# Mutating a minibinder against a bacterial DUF2958 protein

The binder covers a mixed surface on a bacterial DUF2958 domain-containing protein: strands with an exposed backbone edge, a patch of aromatic side chains, several glutamates, and a helix running into a loop.

The target sequence is: MKLLTEELKKKIPPLYSTEEVPMEDKVFVCKFFTPYSNWTWLVSEGSEQEDGDYLFFGLVIGFEKEWGYFTLKELEGVTGPTGLKIERDLHFENVPVKEIVEGK

The 77-residue starting binder is: MELVKLKFEGEPDGLRISYEKLIKDKNGKIISTEKVEIFIKGLKSPDLPDVSIILPSDRAEKVFDRIKEKYKDYLEQ

Modelled complex:
């Protein structure tokens, strides 16, 4: 499936644009996930790079939960068992960051 | 602040985790890099994707060391 659509690009805040937003008001705007594991990418910001790739900033959930950057080309390059690919959660609506980070 | 890639690579018998550690002189200048890695045996890994996270060098080292300590009884190096 296509991970990044033109509609989604309009929803994702540019990199570094939410630094002054209080944590309680920050949101994840989209979710990428593996259909065969618990690895999940929750996006808070992103921008197109000069080379045409797209750089995301968000929370990566896998072994642990870590904030960091990841690229569209890297996600598209991930291939699981039997050729399964990373997917976008089509039912994902904005989720407050605190619900994921502080929710235990 | 320098960014590095922390890699998680699934293998049949476990999970390989690695990053490029930045080696600095006394003035803080980067003079070389060193690949550091661990292999964690017995994690059910053949279904884990090969993934990476880009994060600040100091944070990558802290994350790597935390994972290494958490799984120290399962390391194979």
């Amino acid at each position: 499936m296509k991970l990044l659509t033109e509609e989604l690009k309009k929803k994702i805040p540019p990199l570094y644009s939410t630094e002054e937003v209080p944590m309680e008001d920050k949101v994840f705007v989209c979710k990428f996930f593996t259909p065969y594991s618990n690895w999940t990418w929750l996006v808070s910001e992103g921008s197109e790079q000069e080379d045409g790739d797209y750089l995301f900033f968000g929370l990566v959930i896998g072994f642990e939960k870590e904030w960091g950057y990841f690229t569209l080309k890297e996600l598209e390059g991930v291939t699981g068992p039997t050729g399964l690919k990373i997917e976008r959660d089509l039912h994902f609506e904005n989720v407050p960051v605190k619900e994921i980070v502080e929710g235990k | 602040m320098e960014l590095v890639k922390l890699k998680f690579e699934g293998e049949p018998d476990g999970l390989r985790i690695s990053y490029e550690k930045l080696i600095k002189d006394k003035n803080g200048k980067i003079i070389s890099t060193e690949k550091v890695e661990i292999f964690i045996k017995g994690l059910k890994s053949p279904d884990l994707p090969d993934v990476s996270i880009i994060l600040p060098s100091d944070r990558a080292e802290k994350v790597f060391d935390r994972i290494k300590e958490k799984y120290k009884d399962y390391l194979e190096q």

All structures and all gains or losses in binding described here are computed, and none has been checked by experiment. Each mutant is made from, and compared with, the baseline, the best design so far. Target residues are always labelled as such; the rest belong to the binder.

1. Pro49→Leu with Tyr71→Ile gives a much poorer predicted binder. In the baseline, loop residue Pro49 rests against target Tyr36, Trp39 and Val78, while Tyr71, in the helix, meets target Phe63. The mutant cannot be placed reliably on the target. Losing either the rigid proline or the aromatic ring could be responsible, and both mutations are dropped.

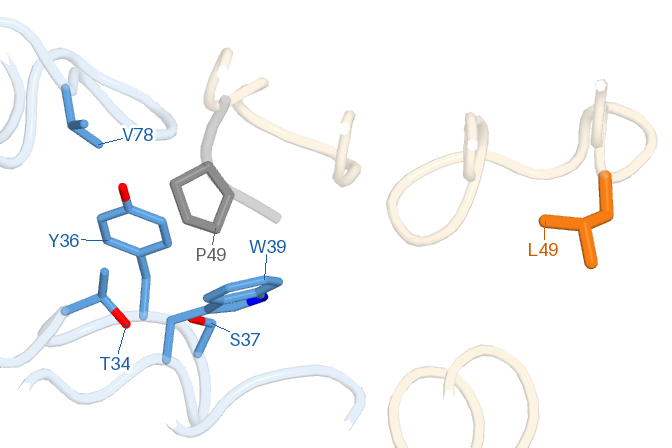
Pro49→Leu, laid onto the baseline pose near target Tyr36, Trp39 and Val78, with the old side chain gray, the new one orange and target residues blue. In every panel, a dashed line is a polar contact in that particular model; only those that persist from model to model count as bonds in the text.

2. Leu48→Phe with Val51→Met is predicted to be neutral. Both larger side chains keep their tryptophan contacts and reach further, Phe48 to target Phe63 and Met51 to target Glu74, Leu75 and Val78. Losses elsewhere, including the salt bridge from Lys5 to target Glu74, may offset the extra packing. The baseline stays.

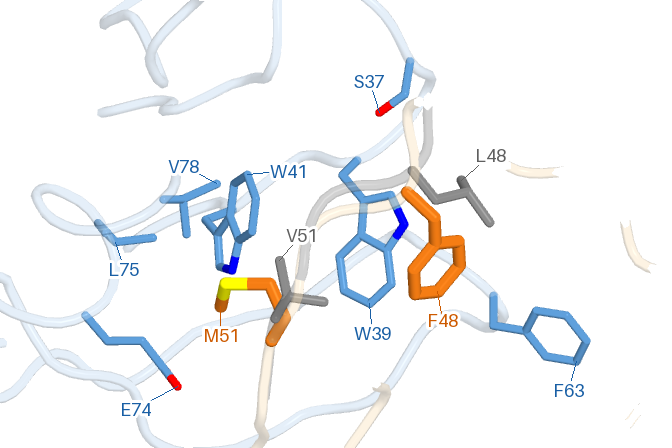
Leu48→Phe and Val51→Met among target Trp39, Trp41, Phe63, Glu74, Leu75 and Val78.

3. Asp50→Ser is predicted to be beneficial and is kept. Either residue, in the fourth strand, only grazes target Val78. However, the Ser52 backbone gains a hydrogen bond to target Glu74 and Arg59 gains a salt bridge to target Glu66, while Lys5 loses its bridge. Removing a negative charge near an acidic surface plausibly helps.

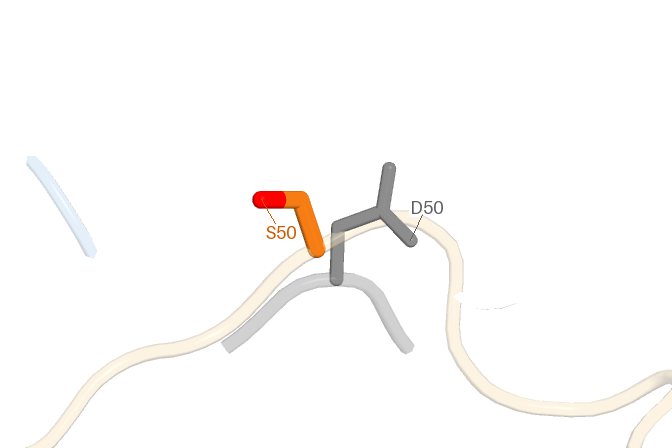
Asp50→Ser, with no target residue close enough to draw.

4. Asp47→Glu with Arg59→Lys is expected to bind about as well as the baseline and is not adopted. Loop residue 47 loosens its contact with target Tyr36. In the helix, lysine loses arginine's salt bridge to target Glu66 and its hydrogen bond to the target Trp67 backbone. The contacts do not explain why this costs so little.

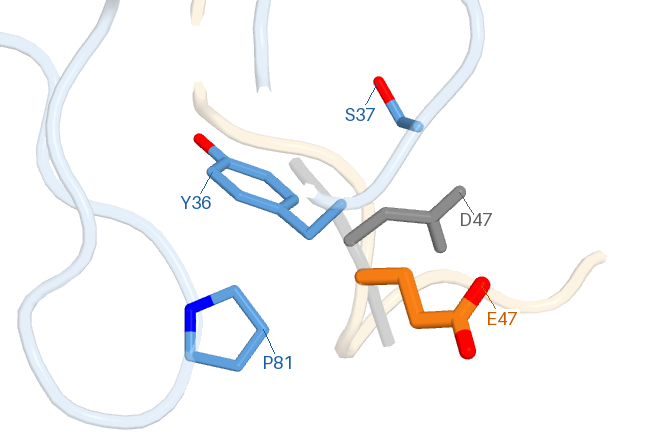
Asp47→Glu near target Tyr36, Ser37 and Pro81.

5. Phe8→Ile with Leu48→Met is expected to be a weaker binder and is set aside. Position 8, in the first strand, still touches target Trp39 and Phe63, and position 48 still touches target Trp39. The fit may have suffered, but this pair alone cannot show which mutation matters.

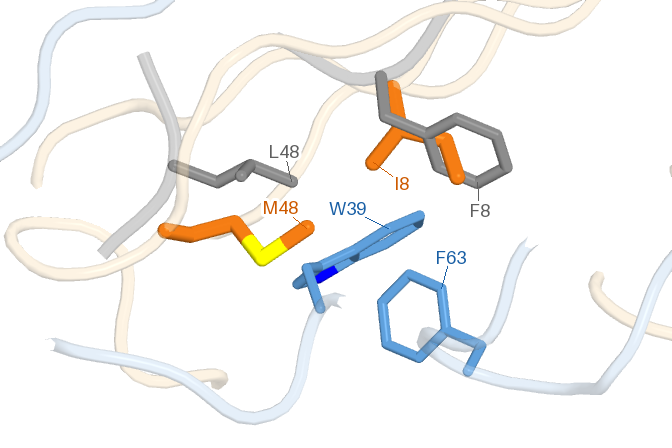
Phe8→Ile and Leu48→Met beside target Trp39 and Phe63.

6. Phe8→Ile alone is predicted to be deleterious, so it could account for the previous result. Isoleucine reaches the same target residues, Trp39 and Phe63, but a flat ring probably fits these aromatic partners better than a smaller, branched chain. Phe8 stays.

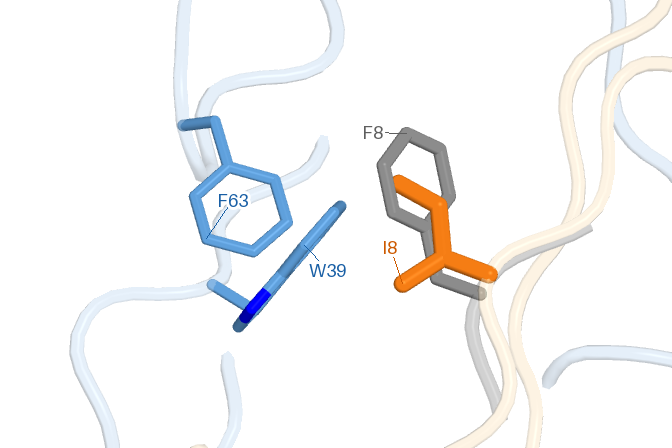
Phe8→Ile beside target Trp39 and Phe63.

7. Ile54→Glu yields a poorer predicted binder and is discarded. This fourth-strand position keeps both its backbone hydrogen bond and its packing with target Tyr69. The likely cost lies in the side chain, which now places a carboxylate against an aromatic ring on an already acidic surface.

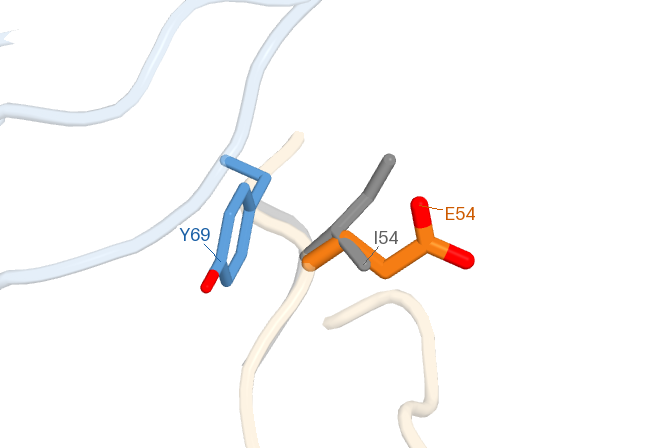
Ile54→Glu against target Tyr69.

8. Pro46→Phe with Pro49→Ser makes a better predicted binder, and both enter the baseline. Pro46 only brushes target Pro81, whereas Phe46 lies against target Trp39 and Val78. Ser49 keeps contact with target Val78 and hydrogen-bonds to the backbone of target Thr79, as the Asp47 backbone now does too. Replacing the prolines may let the loop settle while burying a new ring, though the contributions cannot be separated.

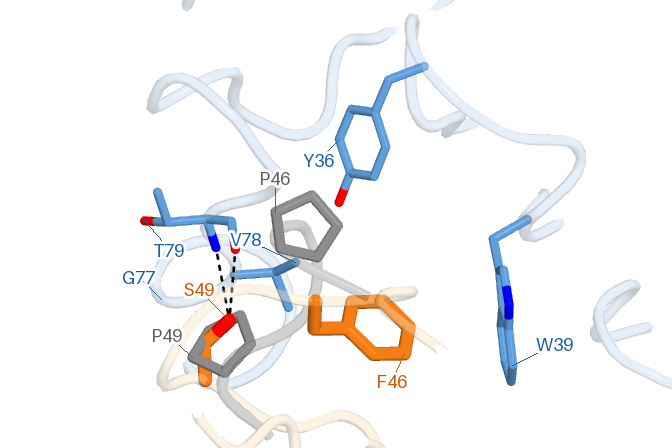
Pro46→Phe and Pro49→Ser near target Trp39, Val78 and Thr79, with the old binder laid onto the new pose.

9. Met1→Glu is predicted to be helpful and is carried forward. Neither residue at the N-terminus makes lasting contact with the target, and elsewhere Arg66 merely loses its packing against target Glu64. The contacts leave this gain unexplained.

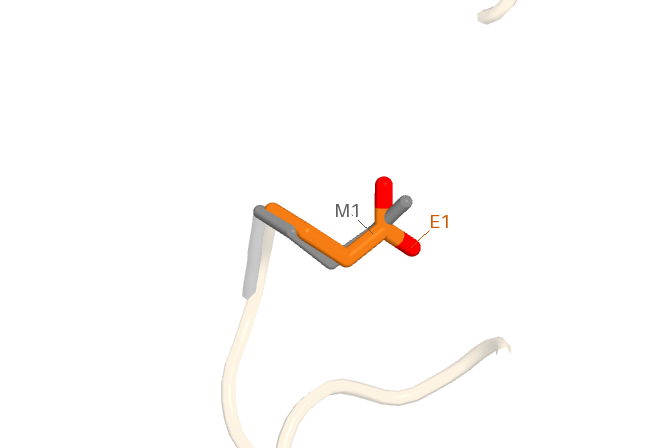
Met1→Glu, with no target residue within drawing range.

10. Ser45→Gln with Ser49→Gly is expected to be a stronger binder and becomes the baseline. Ser45 hardly reaches the target from its loop, but the longer glutamine hydrogen-bonds to target Trp39 and leans on target Phe63. Gly49 gives up serine's bond to target Thr79, while the Leu48 backbone pairs with that residue. Asp47 loses a hydrogen bond there but retains its own backbone pairing. Either glutamine's reach or glycine's flexibility could contribute.

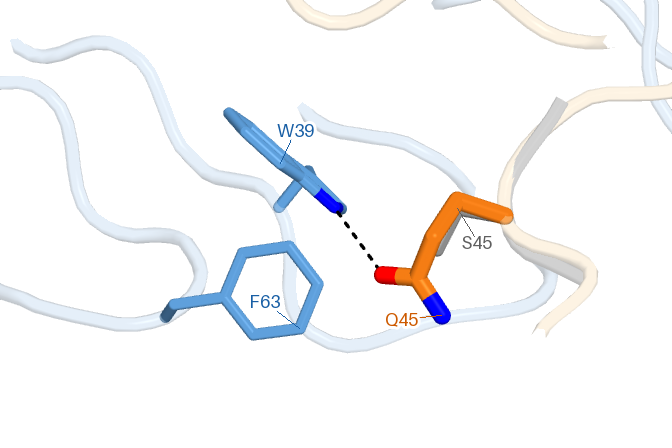
Ser45→Gln beside target Trp39 and Phe63.

11. Phe46→Ser with Val51→Gly is predicted to be very harmful and is rejected. The packing of Phe46 against target Trp39 and Val78 disappears, and that of Val51 against target Trp39 and Trp41 nearly does. The binder shifts, and Gln45 loses its contacts. Stripping hydrophobic bulk from around the tryptophans probably removes an anchor.

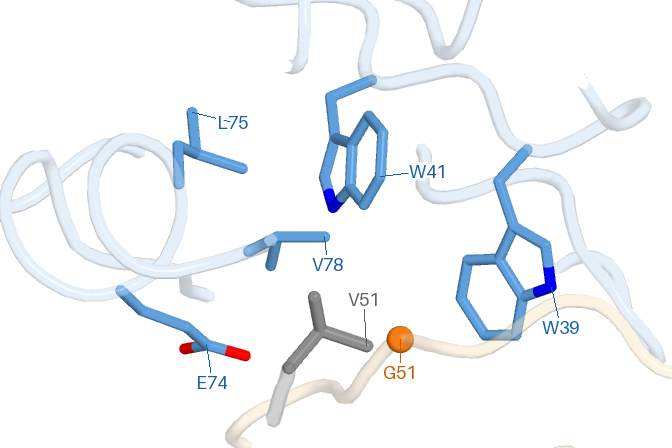
Val51→Gly near target Trp39, Trp41, Leu75 and Val78.

12. Gly49→Thr gives a poorer predicted binder, so glycine remains. Threonine adds packing against target Gly77 and Val78 and a hydrogen bond to target Thr79, but Leu48 loses its backbone pairing with that residue. The pairing is also absent with Ser49 and Pro49, suggesting that glycine permits a loop shape worth more than the added contacts.

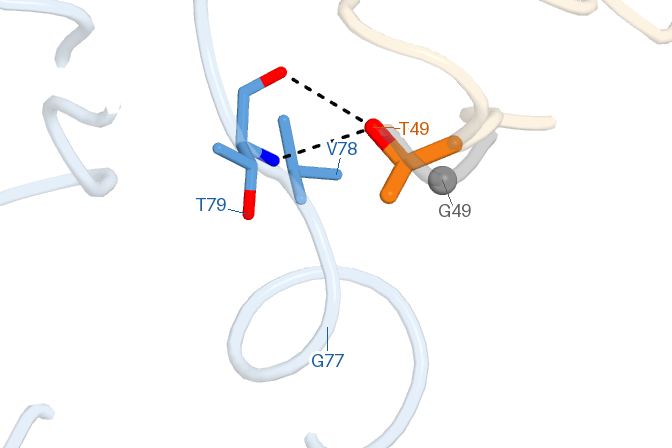
Gly49→Thr beside target Gly77, Val78 and Thr79.

13. Arg66→Thr is predicted to be harmless, but offers no gain and is not kept. The shorter side chain in the helix loses the salt bridge and packing with target Glu64. Surface salt bridges compete with water, which may be why this one seems dispensable.

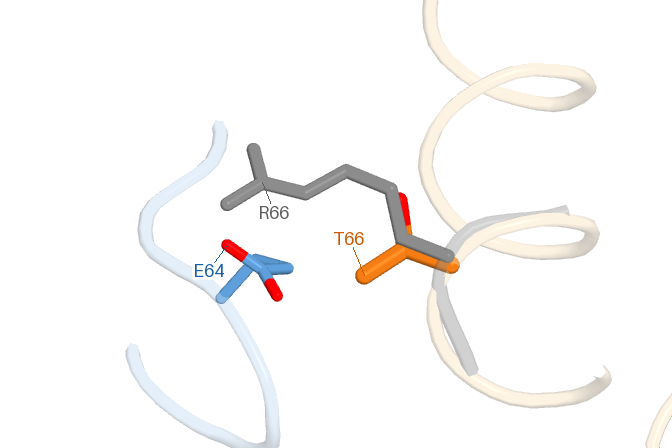
Arg66→Thr near target Glu64.

14. Phe46→Tyr with Val63→Met is expected to be a much weaker binder and is dropped. Met63, in the helix, keeps valine's contacts with target Glu64 and Glu66. Tyr46, however, leaves target Trp39 and Val78, and neighbouring Gln45 and Asp47 lose their hydrogen bonds to the target. The added hydroxyl may not suit this hydrophobic site, although a cost from methionine cannot be excluded.

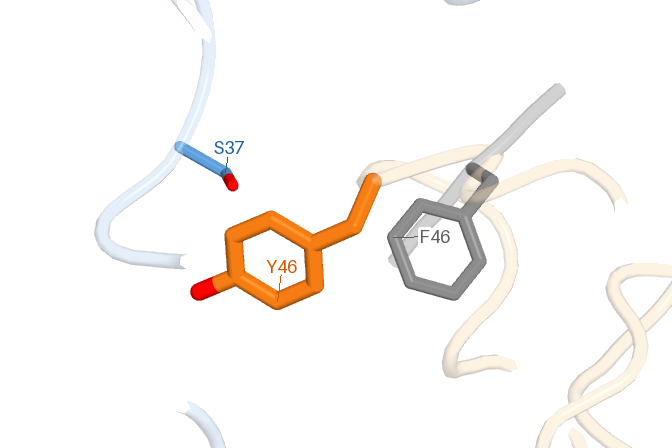
Phe46→Tyr near target Ser37, with the old binder laid onto the new pose.

15. Ser50→Phe with Val63→Lys is predicted to be deleterious, and the baseline stands. Phe50 now lies against target Glu74, and salt bridges form from Lys63 to target Glu64 and from Lys5 to target Glu74. Meanwhile Leu3 parts from target Tyr69, and Gln45 from target Phe63. The lost packing on aromatic rings may outweigh the new charge pairs.

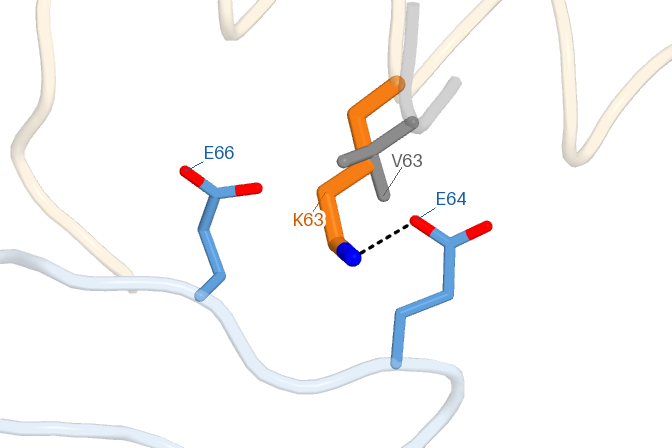
Val63→Lys beside target Glu64 and Glu66.

16. Leu48→Asn is predicted to be neutral and is not adopted. Asparagine replaces leucine's packing against target Thr79 with a hydrogen bond, and the backbone pairing survives. In this loop arrangement, the main chain may matter more than the side chain.

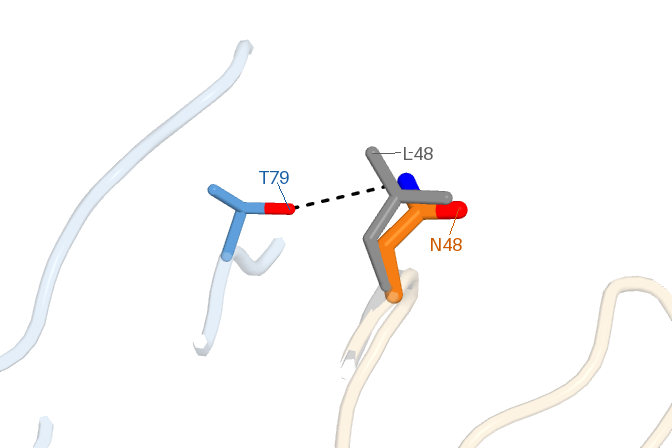
Leu48→Asn beside target Thr79.

17. Ile54→Leu is neither a better nor a poorer predicted binder, so isoleucine stays. The backbone bond and packing with target Tyr69 persist. Set beside the glutamate result, this suggests that hydrophobic character matters here more than exact branching.

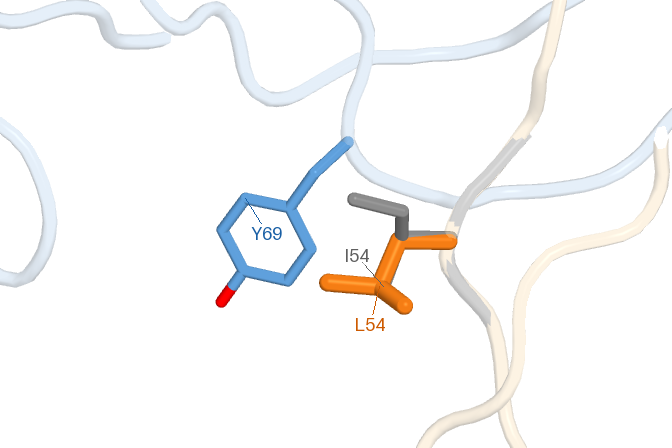
Ile54→Leu against target Tyr69.

The best design overall is mutant 10, a far better predicted binder than the start, with a confidently modelled interface. It carries Met1→Glu, Ser45→Gln, Pro46→Phe, Pro49→Gly (by way of serine) and Asp50→Ser.

Its sequence is: EELVKLKFEGEPDGLRISYEKLIKDKNGKIISTEKVEIFIKGLKQFDLGSVSIILPSDRAEKVFDRIKEKYKDYLEQ

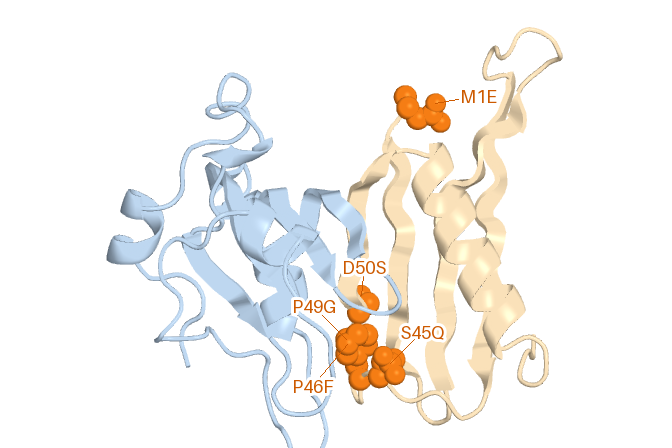
The final complex, with the target pale blue, the binder pale orange and side chains that differ from the start as orange spheres.

The predictions favor a binder that covers target Trp39, Trp41 and Phe63 with well-fitted, mostly hydrophobic side chains. Phenylalanine at position 8 has direct support, while Phe46, Val51 and the hydrogen-bonding Gln45 are supported by paired mutations. The predictions also favor backbone pairing, with target Tyr69 through a hydrophobic residue at 54, and with target Thr79 through residues 47 and 48, accompanied by glycine at 49 and serine rather than aspartate at 50. Glutamate at position 1 is preferred for no evident reason.

The salt bridges from Arg59 and Arg66 each appear expendable, and extra contacts alone do not ensure better predicted binding. The changes to avoid are shrinking the side chains around the target tryptophans, placing a negative charge at 54, crowding the loop at 49 and, probably, putting a polar group at 46.